# Design review: an antibody Fv against LAMTOR2

The target is the Ragulator complex protein LAMTOR2 homolog from *Caenorhabditis elegans*.

Target sequence: MLKQKALVDVLGQVNTSGVDGSWLFNKEGLLLAYVGSEQKAVASNVSSALIASVWAALERRANDLKETILVLENGVIGCTLVARTMLLAVKADKSADLGMVRAKLHTLAAYLEQPILSISHDLG

Starting Fv, numbered sequentially along each chain: VH: QVQLVQSGAEVKKPGASVKVSCKASGYTFIDFSIHWVRQAPGQGLEWMGRIAIWSGYTKYAPRLQDRVTMTRDTSTSTVYMELSSLRSEDTAVYYCARSDHYGIDYWGQGTTVTVSS VL: DVVMTQSPLSLPVTLGQPASISCKSSQSLLNPNGINLLNWFQQRPGQSPRRLIYEASNRSSGVPDRFSGSGSGTDFTLKISRVEAEDVGVYYCMQDRYTPFTFGQGTRLEIK

This is the structural model for those sequences.
Amino acid sequence: MLKQKALVDVLGQVNTSGVDGSWLFNKEGLLLAYVGSEQKAVASNVSSALIASVWAALERRANDLKETILVLENGVIGCTLVARTMLLAVKADKSADLGMVRAKLHTLAAYLEQPILSISHDLG
Amino acid sequence: QVQLVQSGAEVKKPGASVKVSCKASGYTFIDFSIHWVRQAPGQGLEWMGRIAIWSGYTKYAPRLQDRVTMTRDTSTSTVYMELSSLRSEDTAVYYCARSDHYGIDYWGQGTTVTVSS
Amino acid sequence: DVVMTQSPLSLPVTLGQPASISCKSSQSLLNPNGINLLNWFQQRPGQSPRRLIYEASNRSSGVPDRFSGSGSGTDFTLKISRVEAEDVGVYYCMQDRYTPFTFGQGTRLEIK
Repeated sequence: MLKQKALVDVLGQVNTSGVDGSWLFNKEGLLLAYVGSEQKAVASNVSSALIASVWAALERRANDLKETILVLENGVIGCTLVARTMLLAVKADKSADLGMVRAKLHTLAAYLEQPILSISHDLG
Repeated sequence: QVQLVQSGAEVKKPGASVKVSCKASGYTFIDFSIHWVRQAPGQGLEWMGRIAIWSGYTKYAPRLQDRVTMTRDTSTSTVYMELSSLRSEDTAVYYCARSDHYGIDYWGQGTTVTVSS
Repeated sequence: DVVMTQSPLSLPVTLGQPASISCKSSQSLLNPNGINLLNWFQQRPGQSPRRLIYEASNRSSGVPDRFSGSGSGTDFTLKISRVEAEDVGVYYCMQDRYTPFTFGQGTRLEIK
């Protein structure tokens, strides 16, 4: 079972090299954890609820949505599915390379896959 | 195979401008940055700047900031470096170089720019 | 700007013997995540530079294991355990922690 502290520590590991925020939340937008340099800046522009709404809209049109990249005026948000039940998102500014954003998403999602599956099974 | 192929040698007069191209292949162009580094004859390496391809974000060395412009064309996978108000001390080999997640890794073949009256 | 100082600037070496090149930075290259943002490049005569080492100690793909990097903070070393004829060239350290990124002056390795 993941503890809140451990989850925050894991999310914080990707916040380097132009990445300045990471979120774990459910498909309804309920935030489980967030680590970032400026929480109000994220809340003022993009929230887990907004990302979840965009995901849901895209998922209705795709057969198997795995990843999306949201290009913003001042940066980018990468979002991916973890264990079919959770969304993991990473925010980066314009100076960050897109390949690095994708690599951080995929590494962190892979790390979280089994812990999240265990939680989903226990709750089910 | 990652490749960076640069345009050919240039001879310029002081006060002119030069634009060097760098065509990338063998990888996903928009995922990475391109840097420009120059080397004067018999001298070491000088970093000129970086362009993040997806966003067009640029960061230039302060010494060159007023004279250098880096742009990209994602439809042709090509980066351009333009240096204006050329001086004799700008005579150098100009390299483009890709950075991966760990820094500069693959370099182009270099483009010789000679500035002489 | 971060000043990168290499020594020696000229390094004559007998084939098969070890070689060592020092690189010192005017500021620490250790980032908050404990990573040293220091790279080593090799430039053979008439060729473009090639990355040997990234993050102070990691060999790039295809680089022979006779090359190794070490050090932390402001002091770094590139070692070649057994110099071969193909190792002739100029070696540069470069820091990529602070813009502008800066290179050492270069160390010319020659076979004596």

All structures and effects described here come from computational prediction, not from measurement.

## Heavy-chain CDR-H1 and CDR-H3

The first variant combines heavy-chain Phe32→Trp, Ser99→His and Asp105→Ala, and predicted affinity rises sharply. Phe32 only grazes target Asp97, whereas the larger tryptophan lies against Asp97, Gly99 and Met100. Nearby, heavy-chain Ile30 gains packing and Asp31 a backbone hydrogen bond with target Leu98, although heavy-chain His101 leaves target Gly99. The new His99 touches the target only lightly, and position 105 makes no lasting contact before or after. The broad indole is the likeliest contributor, but it is not tested alone. This variant becomes the baseline.

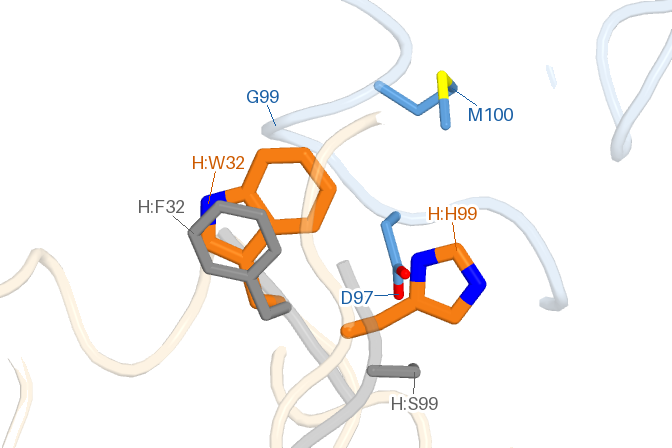
Heavy-chain Phe32→Trp and Ser99→His, with old side chains in gray, new ones in orange, and target Asp97, Gly99 and Met100 in blue. In every panel, a dashed line is a polar contact in that particular model; a bond that most other predictions lack is treated as absent in the text.

Heavy-chain Ile53→Thr with His101→Tyr leaves predicted affinity about the same. Tyrosine rests on target Ala103 as histidine does, and neither residue at position 53 engages the target. Light-chain Asn33 loses a hydrogen bond to the backbone of target Gln13. The baseline stays.

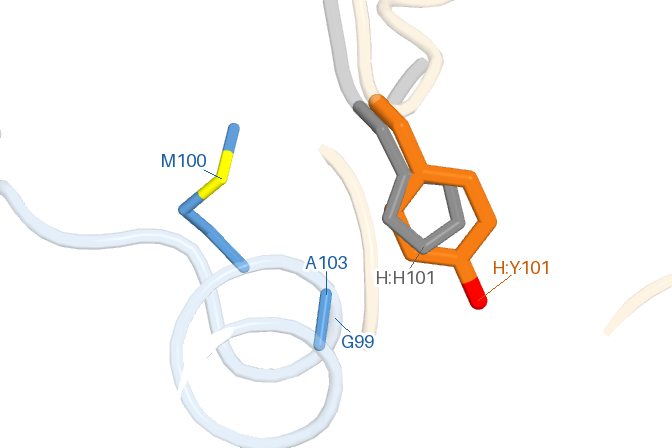
Heavy-chain His101→Tyr beside target Gly99, Met100 and Ala103.

Pairing heavy-chain His101→Tyr with light-chain Ser60→Asp gives a slight predicted gain. Here the tyrosine reaches target Met100 as well as Ala103, a nonpolar surface suited to an aromatic ring, while heavy-chain Arg50 loses its salt bridge to target Asp97. Light-chain position 60 has no steady contact either way. Since the same tyrosine brings no gain in the previous pairing, the credit is uncertain. Both mutations join the baseline.

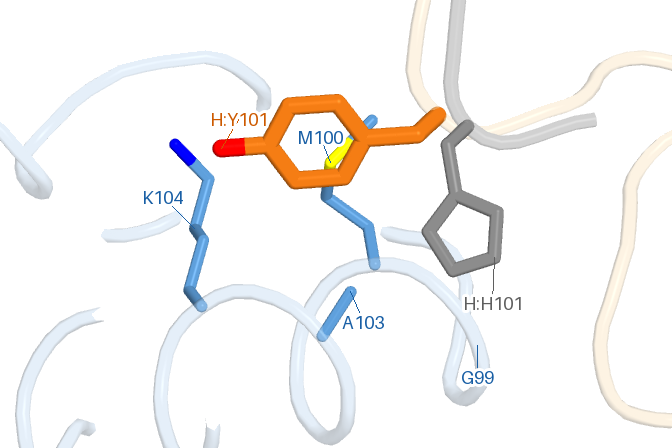
Heavy-chain His101→Tyr with target Gly99, Met100, Ala103 and Lys104.

With heavy-chain Ile30→Thr and Ile53→Thr, the predicted effect is neutral. The smaller Thr30 only brushes target Leu98, against which isoleucine packs, and heavy-chain Trp54 loses contact with target Val71. Position 53 again stays off the target, and neither mutation is kept.

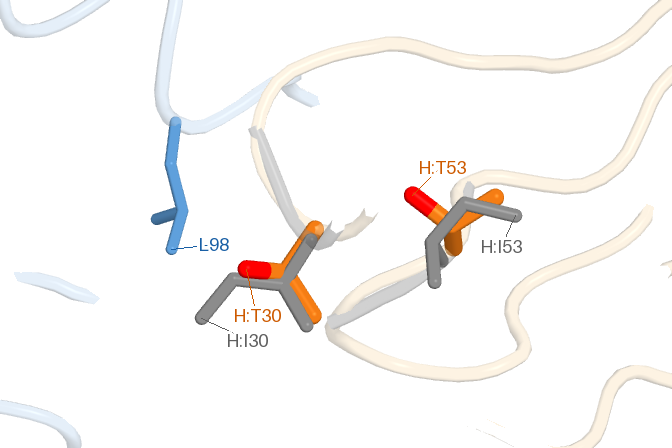
Heavy-chain Ile30→Thr and Ile53→Thr, shown with target Leu98.

Heavy-chain Ile30→Thr with light-chain Pro32→Asn also leaves the modelled interaction essentially unchanged. The same packing on target Leu98 and Val71 fades, which suggests that these particular contacts matter little. Light-chain position 32 has no lasting contact in either form. The baseline stands.

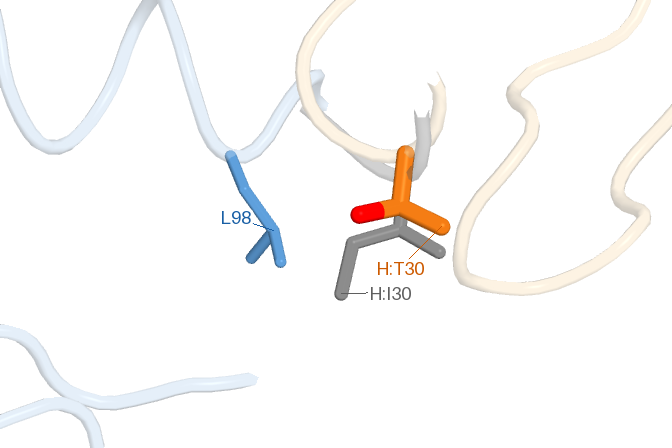
Heavy-chain Ile30→Thr next to target Leu98.

## CDR-H2 and the flanking loops

Heavy-chain Trp54→Thr with light-chain Asn33→His is disfavored by the calculation and is dropped. Trp54 spans target Val71, Gly75, Val76, Lys94 and Leu98 and hydrogen-bonds to the Ala96 backbone. Threonine reaches only Leu98, through packing and a backbone hydrogen bond. In the light chain, His33 trades the bond to target Gln13 for one to the Asn15 backbone and rests against Thr16. Uncovering the largely nonpolar patch beneath the tryptophan is a plausible cause, though either mutation may contribute.

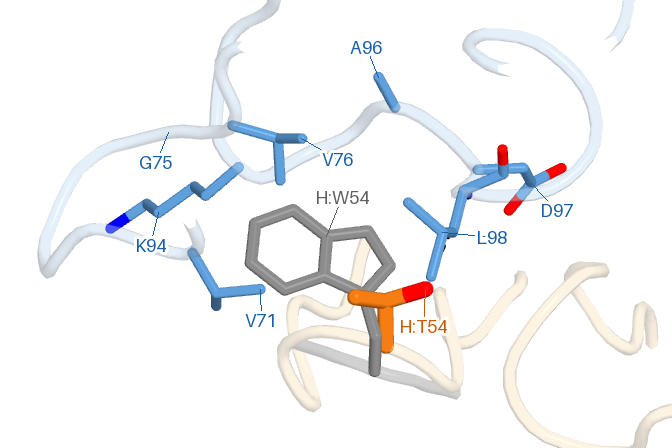
Heavy-chain Trp54→Thr among target Val71, Gly75, Val76, Lys94, Ala96 and Leu98.

Heavy-chain Ile30→Phe and Ala52→His produce a large predicted loss. Ala52 sits lightly against target Lys94 through Asp97. Histidine hydrogen-bonds to the Lys94 and Ser95 backbone, but heavy-chain Arg50 loses its own bond to Ser95, and Trp54 comes away from target Val71 and Gly75. Phe30 only skims target Leu98. Despite new contacts elsewhere, including with target Lys104 and Thr16, bulk at position 52 seems to unsettle its neighbors. The variant is set aside.

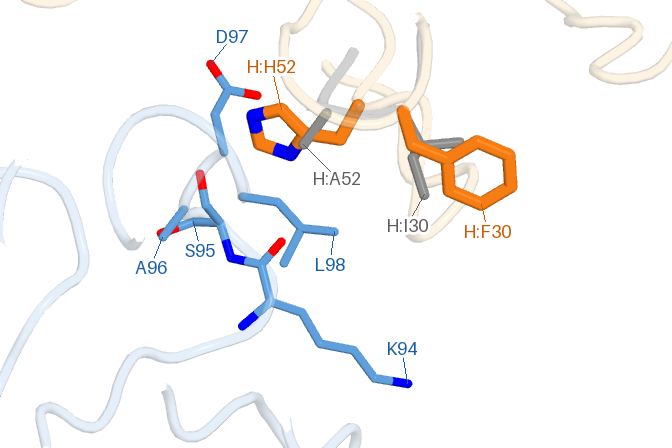
Heavy-chain Ala52→His and Ile30→Phe along target Lys94 through Leu98.

The next variant carries heavy-chain Asp31→Lys and Arg50→Leu with light-chain Asn33→Leu, and predicted affinity falls steeply. In the baseline, Asp31 forms a salt bridge with target Arg102, while Arg50 and Asn33 bond to the backbone of target Ser95 and Gln13, respectively. Lysine could repel Arg102, and leucine side chains cannot hydrogen-bond. However, the variant cannot be placed reliably on the target, so these explanations remain conjecture. None of the mutations is retained.

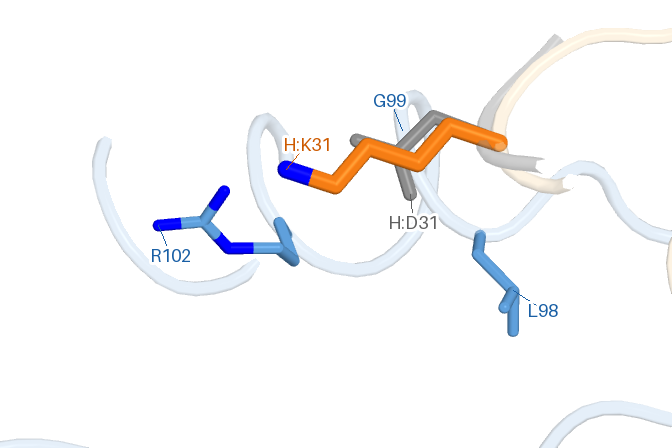
Heavy-chain Asp31→Lys with target Leu98, Gly99 and Arg102.

With heavy-chain Ala52→Lys and Trp54→Tyr, the modelled interaction gets much weaker. Lys52 gains a salt bridge to target Asp97 and a bond to the Ser95 backbone. Tyr54 keeps the bond to target Ala96 and much of the packing, though not on Gly75 or Lys94. Meanwhile, heavy-chain Arg50 and Ser55 lose their hold on target Ser95 and Lys94. A long side chain at position 52 again appears to make contacts at its neighbors' expense, and the baseline is unchanged.

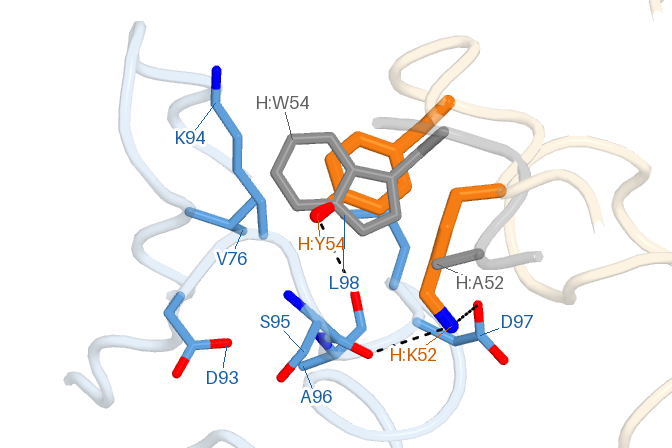
Heavy-chain Trp54→Tyr and Ala52→Lys near target Val76 and Asp93 through Leu98.

For heavy-chain Arg50→Asn with light-chain Asn33→Tyr, the predicted effect is negative. The shorter Asn50 no longer reaches target Ser95, and Tyr33 exchanges the bond to target Gln13 for contacts with Gly12, Asn15 and Val35. Heavy-chain Asp31 also loses its links to target Leu98 and Arg102, suggesting a wider shift in how the Fv sits. Neither mutation goes forward.

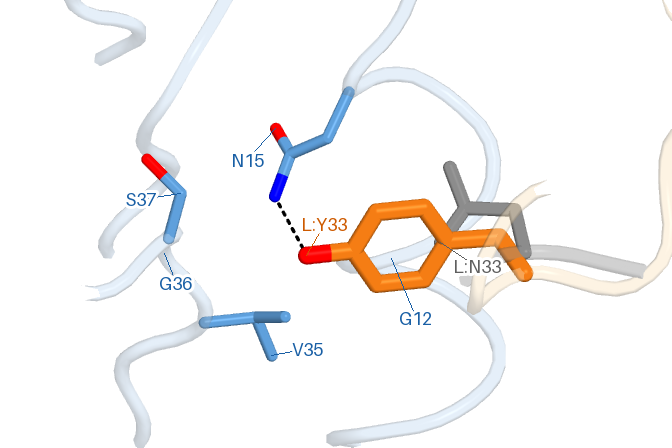
Light-chain Asn33→Tyr near target Gly12, Asn15 and Val35, with the old binder overlaid on the new pose.

## CDR-L1 and the heavy-chain contact surface

Light-chain Asn31→Asp with Pro32→Asn is slightly favored by the calculation, and both enter the baseline. Neither position holds a steady contact before or after, so the contacts do not explain the gain. An indirect effect on the loop carrying light-chain Asn33 is possible.

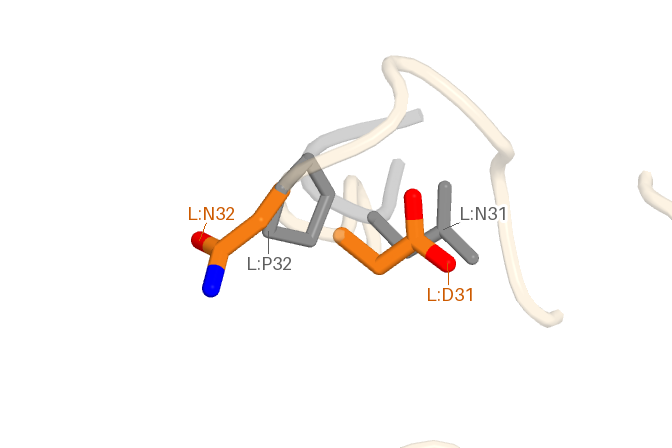
Light-chain Asn31→Asp and Pro32→Asn, with no target residue near enough to show.

Heavy-chain His99→Asn and Tyr101→Asn make no appreciable difference to predicted affinity. Asn99 turns a light touch on target Asp97 into a hydrogen bond, while Asn101 gives up the ring's packing on target Met100 and Ala103. Light-chain Asn33 also stops packing against target Gln13. These changes may offset one another, and the baseline is retained.

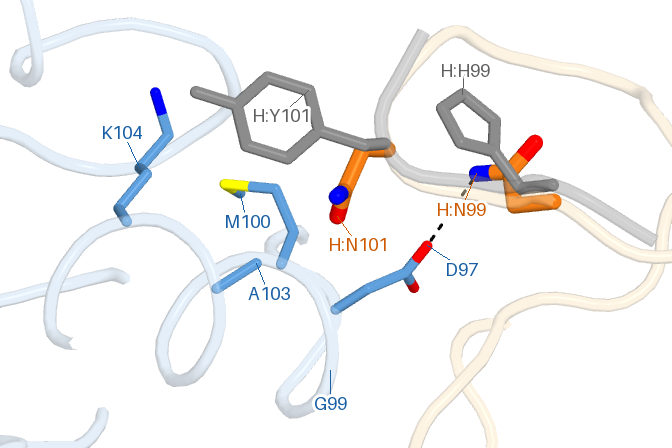
Heavy-chain Tyr101→Asn and His99→Asn beside target Asp97, Gly99, Met100 and Ala103.

With heavy-chain Trp54→Glu and light-chain Asn33→Gln, predicted affinity falls. Glutamate retains only the packing on target Leu98, and its charge is probably a poor match for the surface around Gly75 and Val76. The longer Gln33 moves from target Gln13 to Gly12 and Thr16. The pair is discarded.

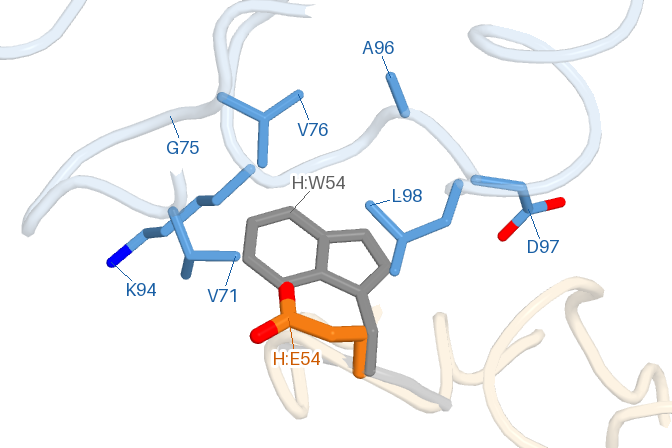
Heavy-chain Trp54→Glu facing target Gly75, Val76, Lys94, Ala96 and Leu98.

Heavy-chain Arg50→Gln with Ala52→Ser brings a predicted loss. Gln50 falls short of the target, and Ser52 takes over hydrogen bonding to the backbone of target Ser95, apparently without making up for the arginine. Heavy-chain Tyr101 also loses its packing on target Ala103. The baseline holds.

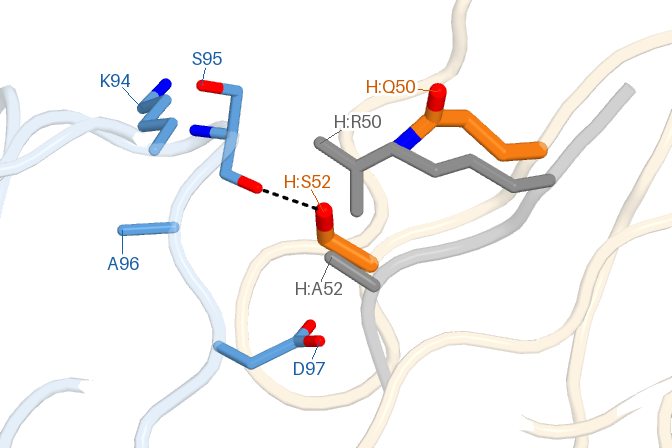
Heavy-chain Ala52→Ser and Arg50→Gln along target Lys94 through Asp97.

Light-chain Asn32→Lys and Asn33→His weaken the modelled interaction and are not adopted. Lys32 just reaches target Asn15. His33 lies against target Gln13 and Thr16, but bonds to the backbone of Gly12 and Asn15 instead of Gln13. Across the interface, heavy-chain Asp31 loses its salt bridge to target Arg102, so the new light-chain contacts may come at a cost to the heavy-chain fit.

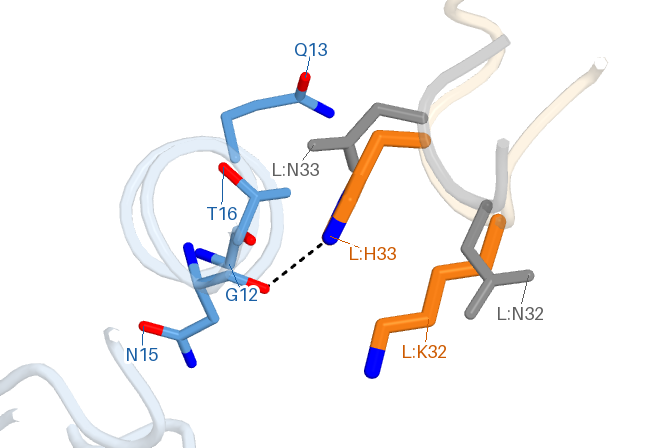
Light-chain Asn33→His and Asn32→Lys with target Gly12, Gln13, Asn15 and Thr16.

Heavy-chain Asp31→Tyr, Arg50→Tyr and His99→Arg together leave predicted affinity roughly level. Tyr31 replaces the salt bridge to target Arg102 with packing on that residue and Leu98, and keeps the backbone bond to Gly99. Tyr50 preserves the bond to target Ser95, and Arg99 touches the target as lightly as histidine does. Preserving these backbone bonds may be why such large substitutions are tolerated. The baseline stays.

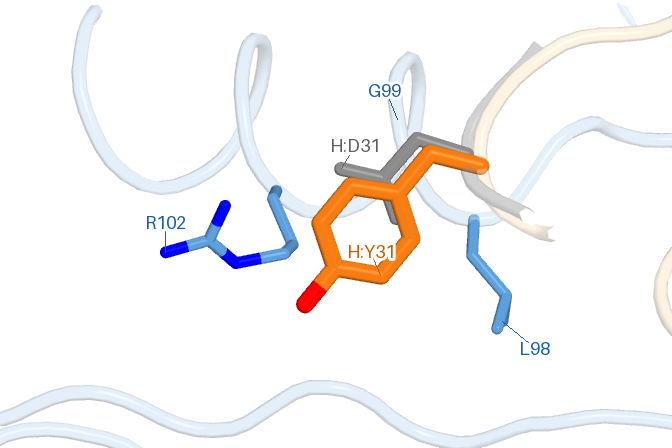
Heavy-chain Asp31→Tyr against target Leu98, Gly99 and Arg102.

## The whole interface

The best design carries heavy-chain Phe32→Trp, Ser99→His, His101→Tyr and Asp105→Ala, with light-chain Asn31→Asp, Pro32→Asn and Ser60→Asp. Its interface is modelled with confidence, and its predicted gain over the start is large.

Final Fv: VH: QVQLVQSGAEVKKPGASVKVSCKASGYTFIDWSIHWVRQAPGQGLEWMGRIAIWSGYTKYAPRLQDRVTMTRDTSTSTVYMELSSLRSEDTAVYYCARHDYYGIAYWGQGTTVTVSS VL: DVVMTQSPLSLPVTLGQPASISCKSSQSLLDNNGINLLNWFQQRPGQSPRRLIYEASNRDSGVPDRFSGSGSGTDFTLKISRVEAEDVGVYYCMQDRYTPFTFGQGTRLEIK

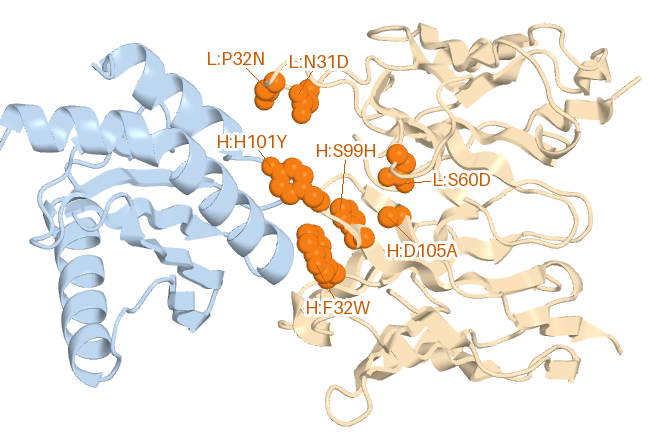
The final complex, with the target in pale blue, the binder in pale orange and side chains that differ from the start as orange spheres.

The predictions favor a binder that grips target Lys94 through Met100 with aromatic packing and hydrogen bonds to the backbone. In the heavy chain, that means a broad ring at position 32 over target Asp97, Gly99 and Met100, and tryptophan at 54 over target Gly75, Val76 and Leu98. Heavy-chain position 50 does best with a donor long enough to reach target Ser95, such as arginine or tyrosine, and position 52 with a small alanine. Heavy-chain position 31 accepts aspartate or tyrosine beside target Arg102, while 30, 99 and 101 also allow some variation. Heavy-chain Ser33, Ser55 and Tyr57 contact the same target stretch, but alternatives there are untested. In the light chain, the calculation prefers the compact, polar Asn33 at target Gln13.

The changes to avoid, on these predictions, are bulk at heavy-chain 52, a small or charged replacement for heavy-chain Trp54, shorter side chains at heavy-chain 50, and larger or nonpolar ones at light-chain 33. Each warning rests on combined mutations, so individual blame is inferred. Across the variants, new contacts tend to be disfavored when they displace the established heavy-chain bonds to the backbone of target Lys94 and Ser95.